# Fitting a nanobody to an acidic face of SpoVG

An acidic protein surface is hard to cover. Its carboxylates are comfortable in water, and a binder that displaces that water must offer hydrogen bonds or positive charge in return, while also fitting the nonpolar patches in between. The bacterial septation protein SpoVG posed this problem along a helix and the neighbouring strands and loops.

Target sequence: MKVTDVVIRMSKGSSKIKAFAVVTFDNDFTVNAFKVVEGPNGLFVGSPSQRGADGKFYNTIKIKRDSDINSEITEKVLAKYDETAGEPGPDSAAQGPEEDAPPEFEEPA

Starting nanobody: QLQLVESGGGLVQAGGSMRLSCAASLNAINYYVGWHRQAPGKQRELVAKILIRLTDYADSVKGRFTISRDNTKNTVYLQMNSLKVEDTAVYYCAARRVGKREDYWGQGTQVTVSS

A model of the two together, with the target as the first chain:
Amino acid sequence: MKVTDVVIRMSKGSSKIKAFAVVTFDNDFTVNAFKVVEGPNGLFVGSPSQRGADGKFYNTIKIKRDSDINSEITEKVLAKYDETAGEPGPDSAAQGPEEDAPPEFEEPA
Amino acid sequence: QLQLVESGGGLVQAGGSMRLSCAASLNAINYYVGWHRQAPGKQRELVAKILIRLTDYADSVKGRFTISRDNTKNTVYLQMNSLKVEDTAVYYCAARRVGKREDYWGQGTQVTVSS
């Protein structure tokens, strides 16, 4: 499995979430709402998450911490973020959500 | 606060090999870490950089130089093979946080390639 495209959407107003990332795998499918997050040891990439009924956030994609794909997602998202943050061009606009917080949804009744 | 310590420079004959090391004082896995060089009378140029496992090289060193890292030692290496006289320069280790413009620099190590 390979990361074949990354699109960065810069976040508005949030001090911790710097951007959202739209990641395409094998040119076959796209995952929205990866996050570029400021942590104590620099930026990291957070997985897409949903708010559960208990009010807590749960990752919708579980990625093994030490997997090759986790390293590839992280390095390519951070590299694209760095390119976008340093030189905002026409192609820097993200296709993902415009929200500054993790994506949320209400479960259908 | 991030400190970089280079080692491994020296004199080598053309066609030879040399390995430079850059030890970081703290975990820099999510930093760009790289090697730059400055030859006499020339501007400093990027040679190679690494972010996690993503590598990039200057065209002049592709296929001859390899950048790698050992996260257990917080150390980044530059393996230089098939060295040429034009590779003679002071080599600097540098690190930069993703999304920031501020660089952290080592003091440099001289690499001299004799014919």

All structures, and all gains or losses in binding, were computed rather than measured. Residues are numbered sequentially along each chain, without an antibody numbering scheme.

The starting nanobody used all three binding loops: CDR1 reached target Leu43, Leu78 and Asp82, CDR2 lay along the helix from Asp68 to Ala79, and CDR3 formed salt bridges with Glu38 and Asp82. Each mutant was compared with the reference, meaning the best design up to that point. All changes were in the nanobody.

## 1. I52V and R97L

Ile52 in CDR2 rested against target Ser71, Thr74 and Glu75, and Arg97 in CDR3 paired with target Glu38. With both replaced, predicted affinity decreased, and the starting design remained the reference. No reliable pose emerged, but leucine cannot form a salt bridge, which may have contributed.

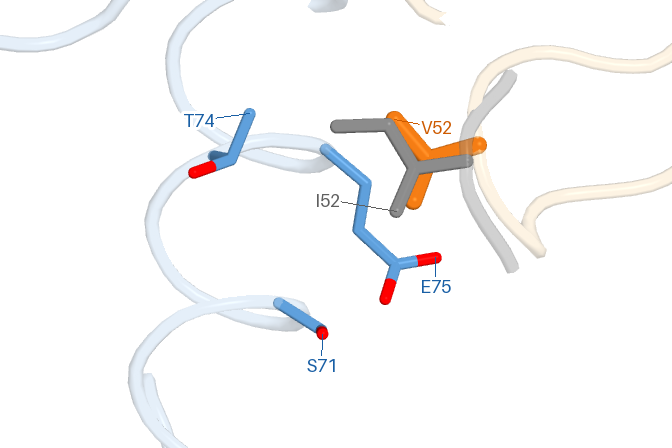
I52V beside target Ser71, Thr74 and Glu75, with the old side chain gray, the new one orange and target residues blue. These views use one predicted model apiece and draw its polar contacts as dashes; the discussion ignores those that don't recur across predictions.

## 2. L54F and G99D

Both original residues made backbone hydrogen bonds: Leu54 in CDR2 to target Glu75, against which it also packed, and Gly99 in CDR3 to target Asp82. The mutant was expected to be a weaker binder and was dropped. Its placement was uncertain, although an aspartate so near a target carboxylate could have been repelled.

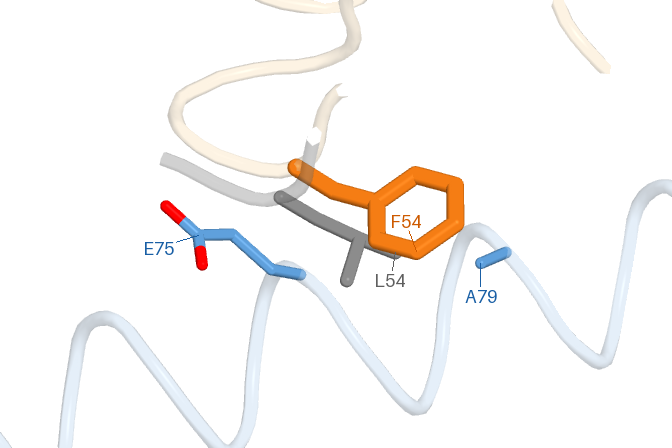
L54F near target Glu75 and Ala79.

## 3. Y32L and I52V

Tyr32 in CDR1 leaned on target Asp82, while Ile52 met target Ser71, Thr74 and Glu75. Predicted affinity increased, making this mutant the reference.

In a shifted pose, Val52 kept the same partners, and Leu32 reached Pro103 and Phe105 in the target's C-terminal tail. Nanobody His36 and Leu46 also gathered around that phenylalanine, and nanobody Asn27 met target Asn41. Burying the aromatic ring plausibly helped. Since I52V also appeared in mutant 1, its own effect was unclear.

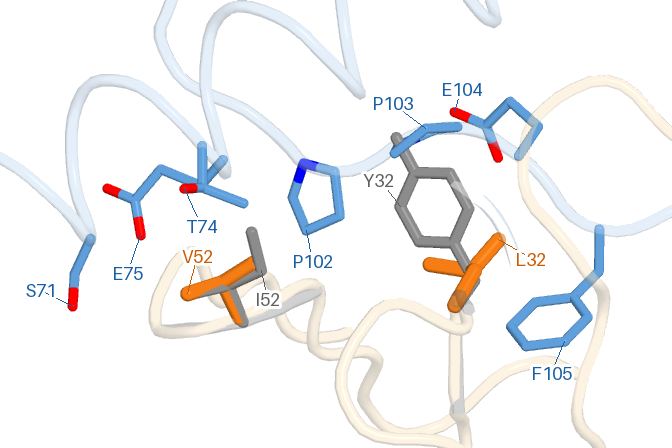
I52V and Y32L with target Ser71, Thr74, Glu75 and Pro102 to Phe105, the old binder overlaid on the new pose.

## 4. N30M, Y31S and L32I

In CDR1, Asn30 hydrogen-bonded to the backbone of target Leu43 and touched Leu78, Tyr31 grazed target Asn41 and Gly42, and Leu32 contacted the tail. Together the changes were predicted to be very harmful and were discarded. The complex could not be modelled confidently, but methionine lacks the amide that probably made the hydrogen bond.

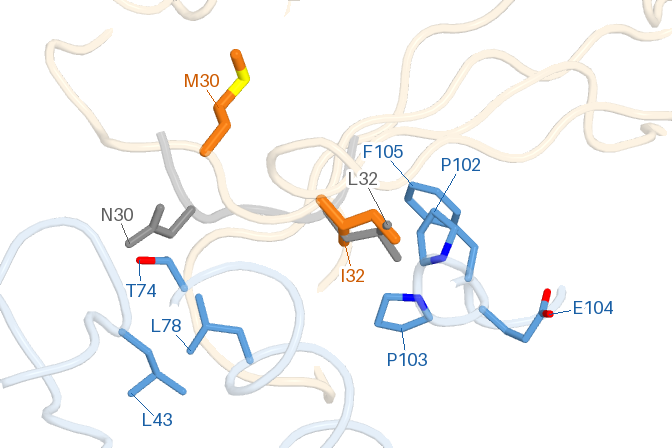
L32I and N30M overlaid on the reference pose, near target Leu43, Leu78, Pro103 and Phe105.

## 5. L54H and R96Y

Leu54 now touched target Asp100, Ala101 and Pro102 as well as Glu75. Arg96 in CDR3 formed a salt bridge with target Asp82, bonded to the Glu104 backbone and lay against Phe105. Predicted affinity fell sharply, so the reference stood. With no dependable structure to inspect, loss of the charge pair was only a likely contributor.

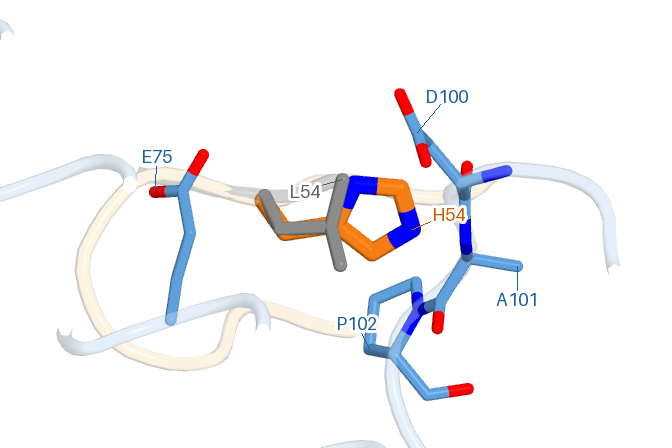
L54H overlaid on the reference pose, beside target Glu75 and Asp100 to Pro102.

## 6. Y31V, L32W and R53L

Tyr31 made only glancing contact, and Leu32 sat on target Pro103 and Phe105. Arg53 in CDR2 held target Asp68 by a salt bridge and a hydrogen bond, touched Ser71, and bonded through its own backbone to Glu75. The combination was predicted to be harmful and was set aside, its pose unresolved. Removing the charge or crowding the tail with tryptophan could each have mattered.

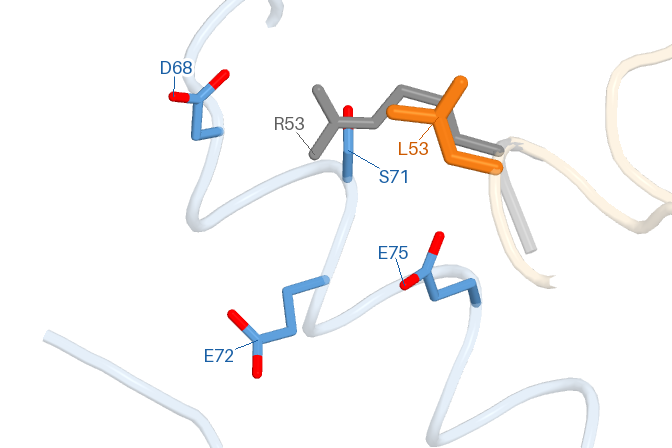
R53L among target Asp68, Ser71, Glu72 and Glu75.

## 7. G34M, R53H and G99H

Gly34 in CDR1 brushed target Phe105, Arg53 paired with target Asp68, and Gly99 bonded to target Asp82. This mutant was expected to bind far more weakly and was not kept. No convincing pose was found. Histidine is shorter than arginine and mostly neutral, and either glycine site may have lacked room for a side chain.

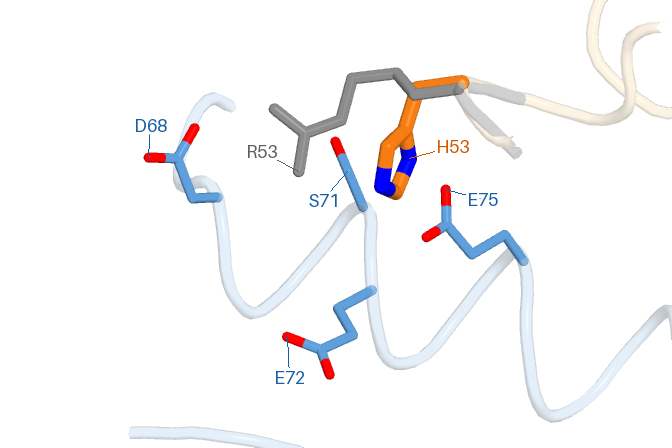
R53H overlaid on the reference pose, near target Asp68, Ser71, Glu72 and Glu75.

## 8. G34V and G99D

The same two glycines, beside target Phe105 and Asp82, were replaced with Arg53 left intact. A large decrease in predicted affinity followed, leaving the reference in place. The geometry was uncertain, but glycine permits backbone angles that other residues resist, so a loop may have been distorted.

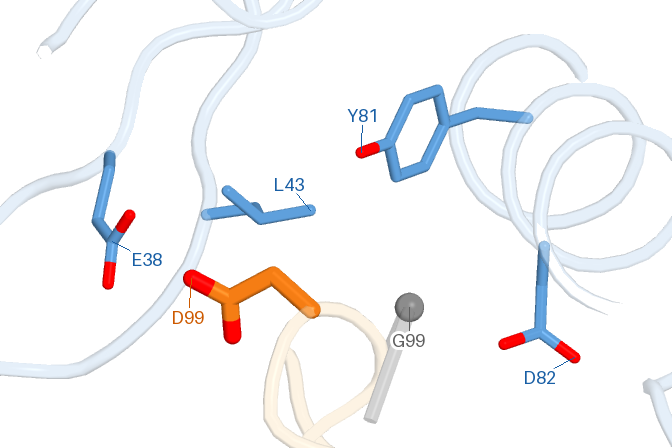
G99D overlaid on the reference pose, among target Glu38, Leu43, Tyr81 and Asp82.

## 9. V52A and D103T

Val52 covered target Ser71, Thr74 and Glu75, and Asp103 in CDR3 bonded to the backbone of target Glu106. The pair was predicted to be strongly harmful and went no further. Alanine may have been too small to cover the helix, though no trustworthy model was available to show this.

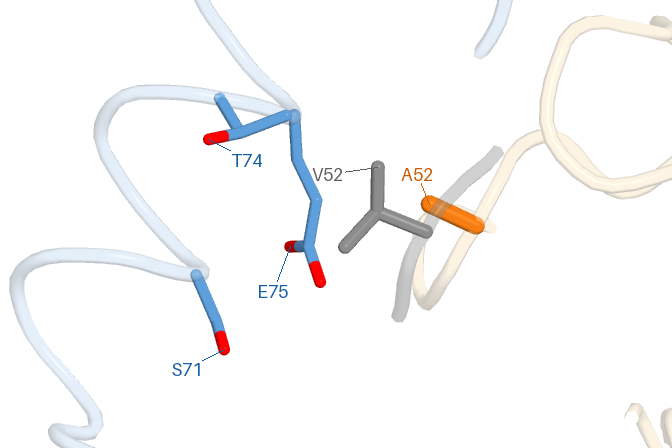
V52A against target Ser71, Thr74 and Glu75.

## 10. V52Q and A94V

Val52 occupied that same helical patch, while Ala94 in CDR3 touched target Phe105. Predicted affinity dropped steeply, no clear pose emerged, and the reference was retained. Flexible, polar glutamine may have fitted the patch poorly, or the larger Val94 may have crowded the ring.

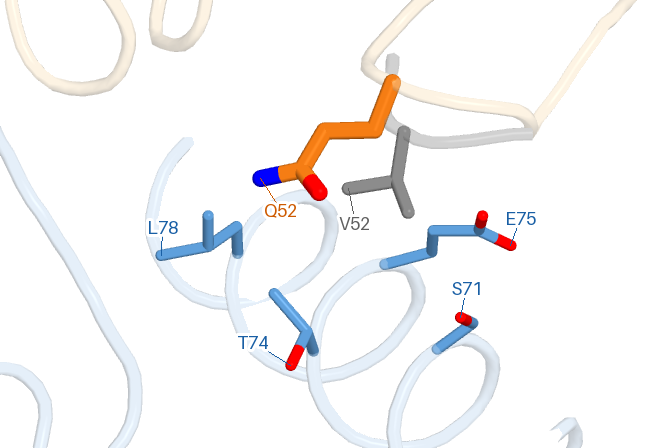
V52Q beside target Ser71, Thr74, Glu75 and Leu78.

## 11. R96H and V98I

Arg96 linked target Asp82 with the tail, and Val98 in CDR3 nestled among target Leu43, Leu78 and Asp82. Expected to be a much weaker binder, the mutant was discarded. It could not be placed reliably, but like mutant 5 it lacked Arg96, again suggesting a role for that salt bridge.

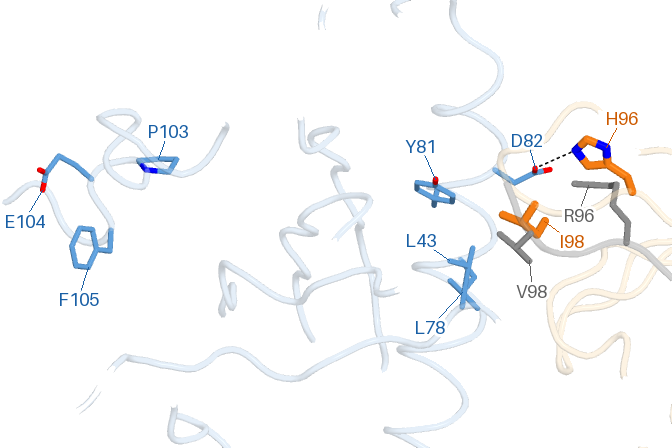
V98I and R96H near target Leu43, Leu78, Asp82 and Phe105.

## 12. N27D and L51Y

Asn27 in CDR1 touched target Asn41, and Leu51 in CDR2 made nonpolar contact with target Leu78, Ala79 and Pro103. Predicted affinity decreased greatly, and neither change was kept. The binding mode was undetermined. Tyrosine may have been too bulky, and extra negative charge may have been unwelcome near an acidic target.

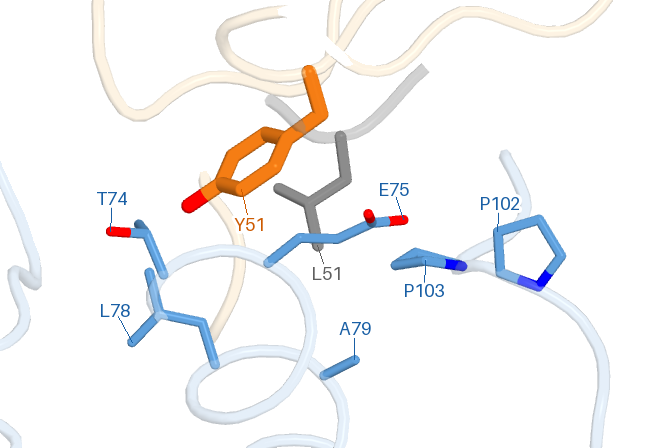
L51Y facing target Leu78, Ala79 and Pro103.

## 13. L32Y and T55P

Leu32 lay on target Pro103 and Phe105, whereas Thr55 in CDR2 scarcely reached target Pro102. These changes were predicted to be very harmful, so the reference held. The model settled on no firm arrangement. Proline restricts the backbone and removes its amide hydrogen, which could have disturbed CDR2.

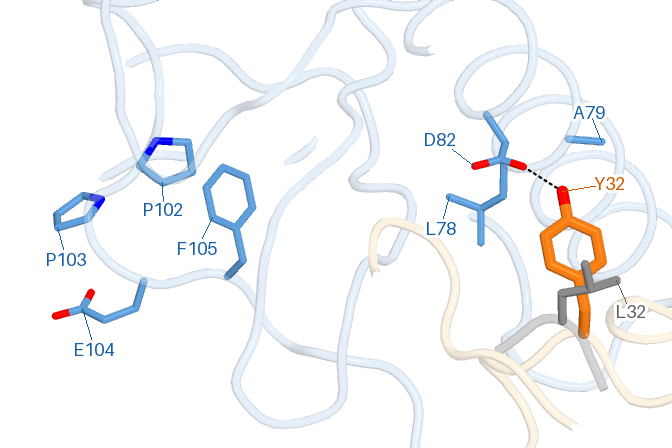
L32Y near target Asp82, Pro103 and Phe105.

## 14. Y31L and D103W

Tyr31 skimmed target Asn41 and Gly42, and nanobody Asp103 bonded to the backbone of target Glu106. The mutant was expected to be a stronger binder and became the reference.

Neither new side chain held a steady target contact. As the pose shifted, nanobody Ile29 settled against target Asn41 and Gly42, forming a backbone-to-backbone hydrogen bond with Asn41. Nanobody Asn27 left that residue, and Leu32 lost its tail contacts. The contacts did not clearly explain the gain, though removing a negative charge may have helped.

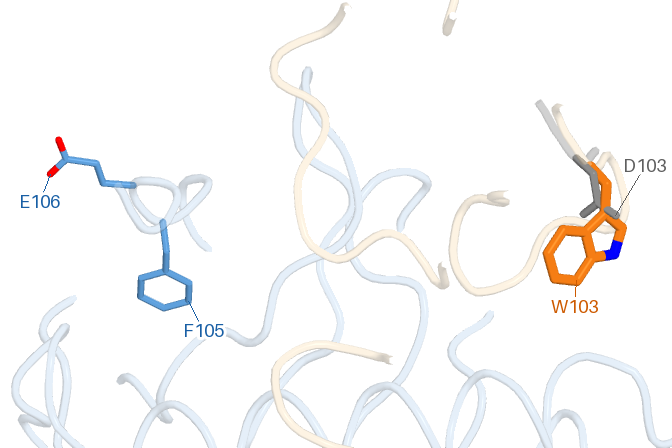
D103W with target Phe105 and Glu106.

## 15. L31W, L32Y and E102W

Neither Leu31 nor Glu102 in CDR3 had a stable target partner, and Leu32 only grazed target Asp82. Predicted affinity rose, and all three changes were carried forward.

The pose moved again. Trp31 hydrogen-bonded to the backbone of target Asn41, Tyr32 lay against target Asp82, and Trp102 lightly touched target Gly89 and Gln95. Arg97 regained its salt bridge with target Glu38, while nanobody Ile29 lost its contacts. The new interactions and the removal of another carboxylate were plausible causes. Tyr32 had also appeared in mutant 13, so its value may have depended on the pose or been masked by accompanying changes.

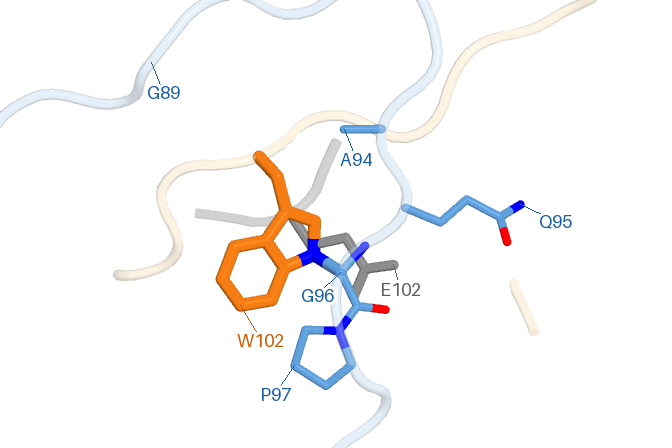
E102W near target Gly89 and Gln95, the old binder overlaid on the new pose.

## 16. Y32A and R53Y

Tyr32 rested on target Asp82, and Arg53 engaged target Asp68, Ser71 and Glu75. Predicted affinity decreased markedly, and the reference was unchanged.

Ala32 made no lasting contact. Tyr53 kept target Ser71 and the backbone bond to Glu75, but lost Asp68. In the altered pose, Val98 gained target Tyr81 while Val52 left target Ser71. All three mutants lacking Arg53 lost predicted affinity, consistent with a need for its charge, although none changed it alone.

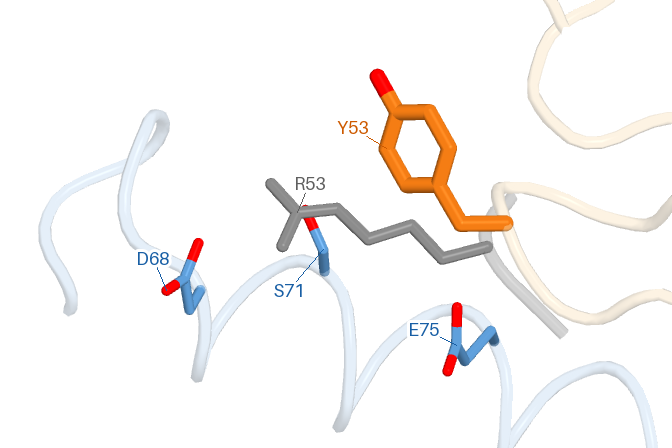
R53Y beside target Asp68, Ser71 and Glu75.

## 17. R97H and K100R

In CDR3, Arg97 formed a salt bridge with target Glu38, and Lys100 had no consistent partner. The pair was predicted to be helpful, giving a new reference.

His97 hydrogen-bonded to target Glu38 and packed against Leu43. Arg100 just reached target Asp82 and Glu87, and a shift in pose brought nanobody Arg101 onto target Gly86. Unlike the leucine of mutant 1, histidine offered both a polar bond and a ring for packing, which may have compensated for the salt bridge.

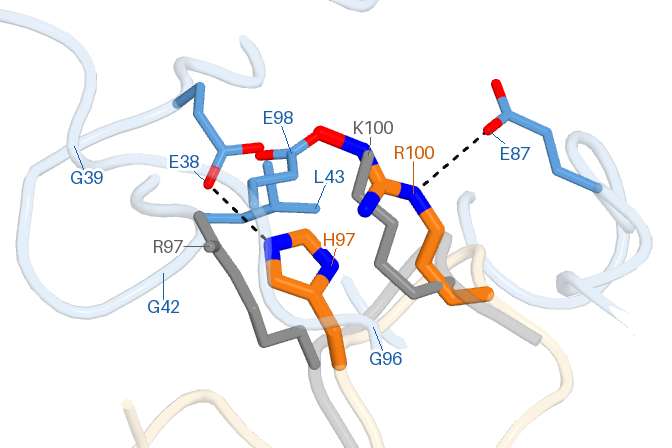
R97H and K100R with target Glu38, Leu43 and Glu87.

## 18. G99N, W102M and Y104S

Within CDR3, Gly99 bonded to target Asp82, Trp102 now lay on target Gly89 and Pro90, and Tyr104 had no steady contact. A far weaker binder was predicted, and the changes were dropped.

Asn99 instead touched and hydrogen-bonded to target Tyr81, while Met102 and Ser104 found no stable partners. The pose shifted, and Tyr32 gained a hydrogen bond to target Asp82, but His97 lost its bond to target Glu38 and Arg101 left target Gly86 and Pro88. The fit of CDR3 as a whole seemed to have loosened.

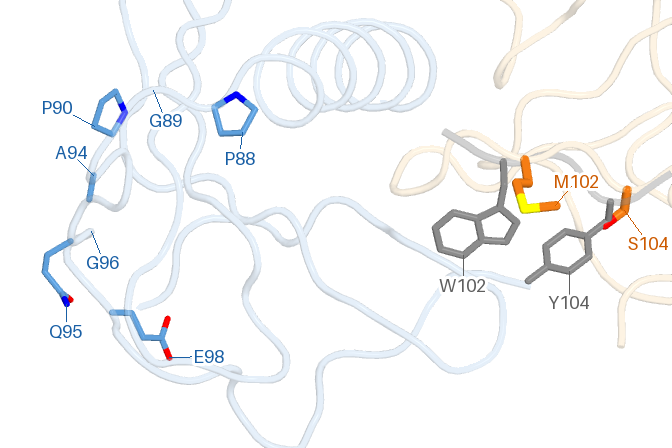
W102M and Y104S near target Pro88, Gly89, Pro90 and Gln95.

## What the predictions favor

Mutant 17 was the best overall, with far higher predicted affinity than the start. It carried Y31W, I52V, R97H, K100R, E102W and D103W.

Final nanobody: QLQLVESGGGLVQAGGSMRLSCAASLNAINWYVGWHRQAPGKQRELVAKILVRLTDYADSVKGRFTISRDNTKNTVYLQMNSLKVEDTAVYYCAARHVGRRWWYWGQGTQVTVSS

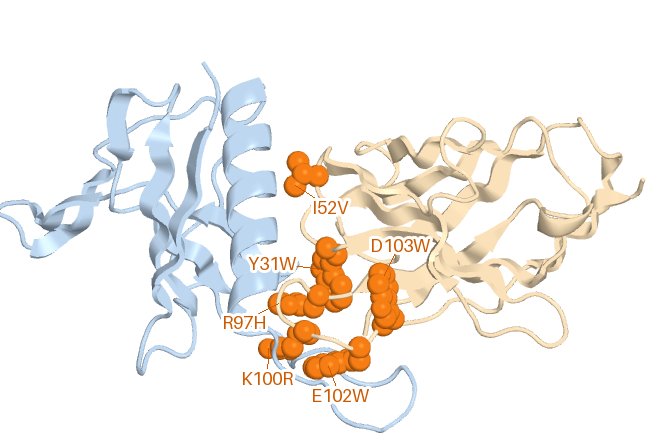
The final complex, with the target pale blue, the binder pale orange and side chains that differ from the start as orange spheres.

Because changes always came in groups, preferences at single positions are inferences. The predictions favored arginines facing the helix's carboxylates: Arg53 at target Asp68, and Arg96 and Arg101 at target Asp82. Target Glu38 could be served by a hydrogen bond from His97.

Between these charges, they favored aliphatic side chains of moderate size: Leu51 and Val98 around target Leu78, and Val52 and Leu54 by target Glu75. At the edges, Asn30 and Trp31 supplied hydrogen bonds to the target backbone, while the rings of Tyr32 and Trp102 suited target Asp82 and Gly89 to Pro90, respectively. Position 99 was best left as glycine, with its backbone bonded to target Asp82.

The predictions disfavored mutants that removed Arg53 or Arg96, added acidic residues, replaced Gly34 or Gly99, put aromatic rings at positions 51 or 54, or made position 52 very small or polar.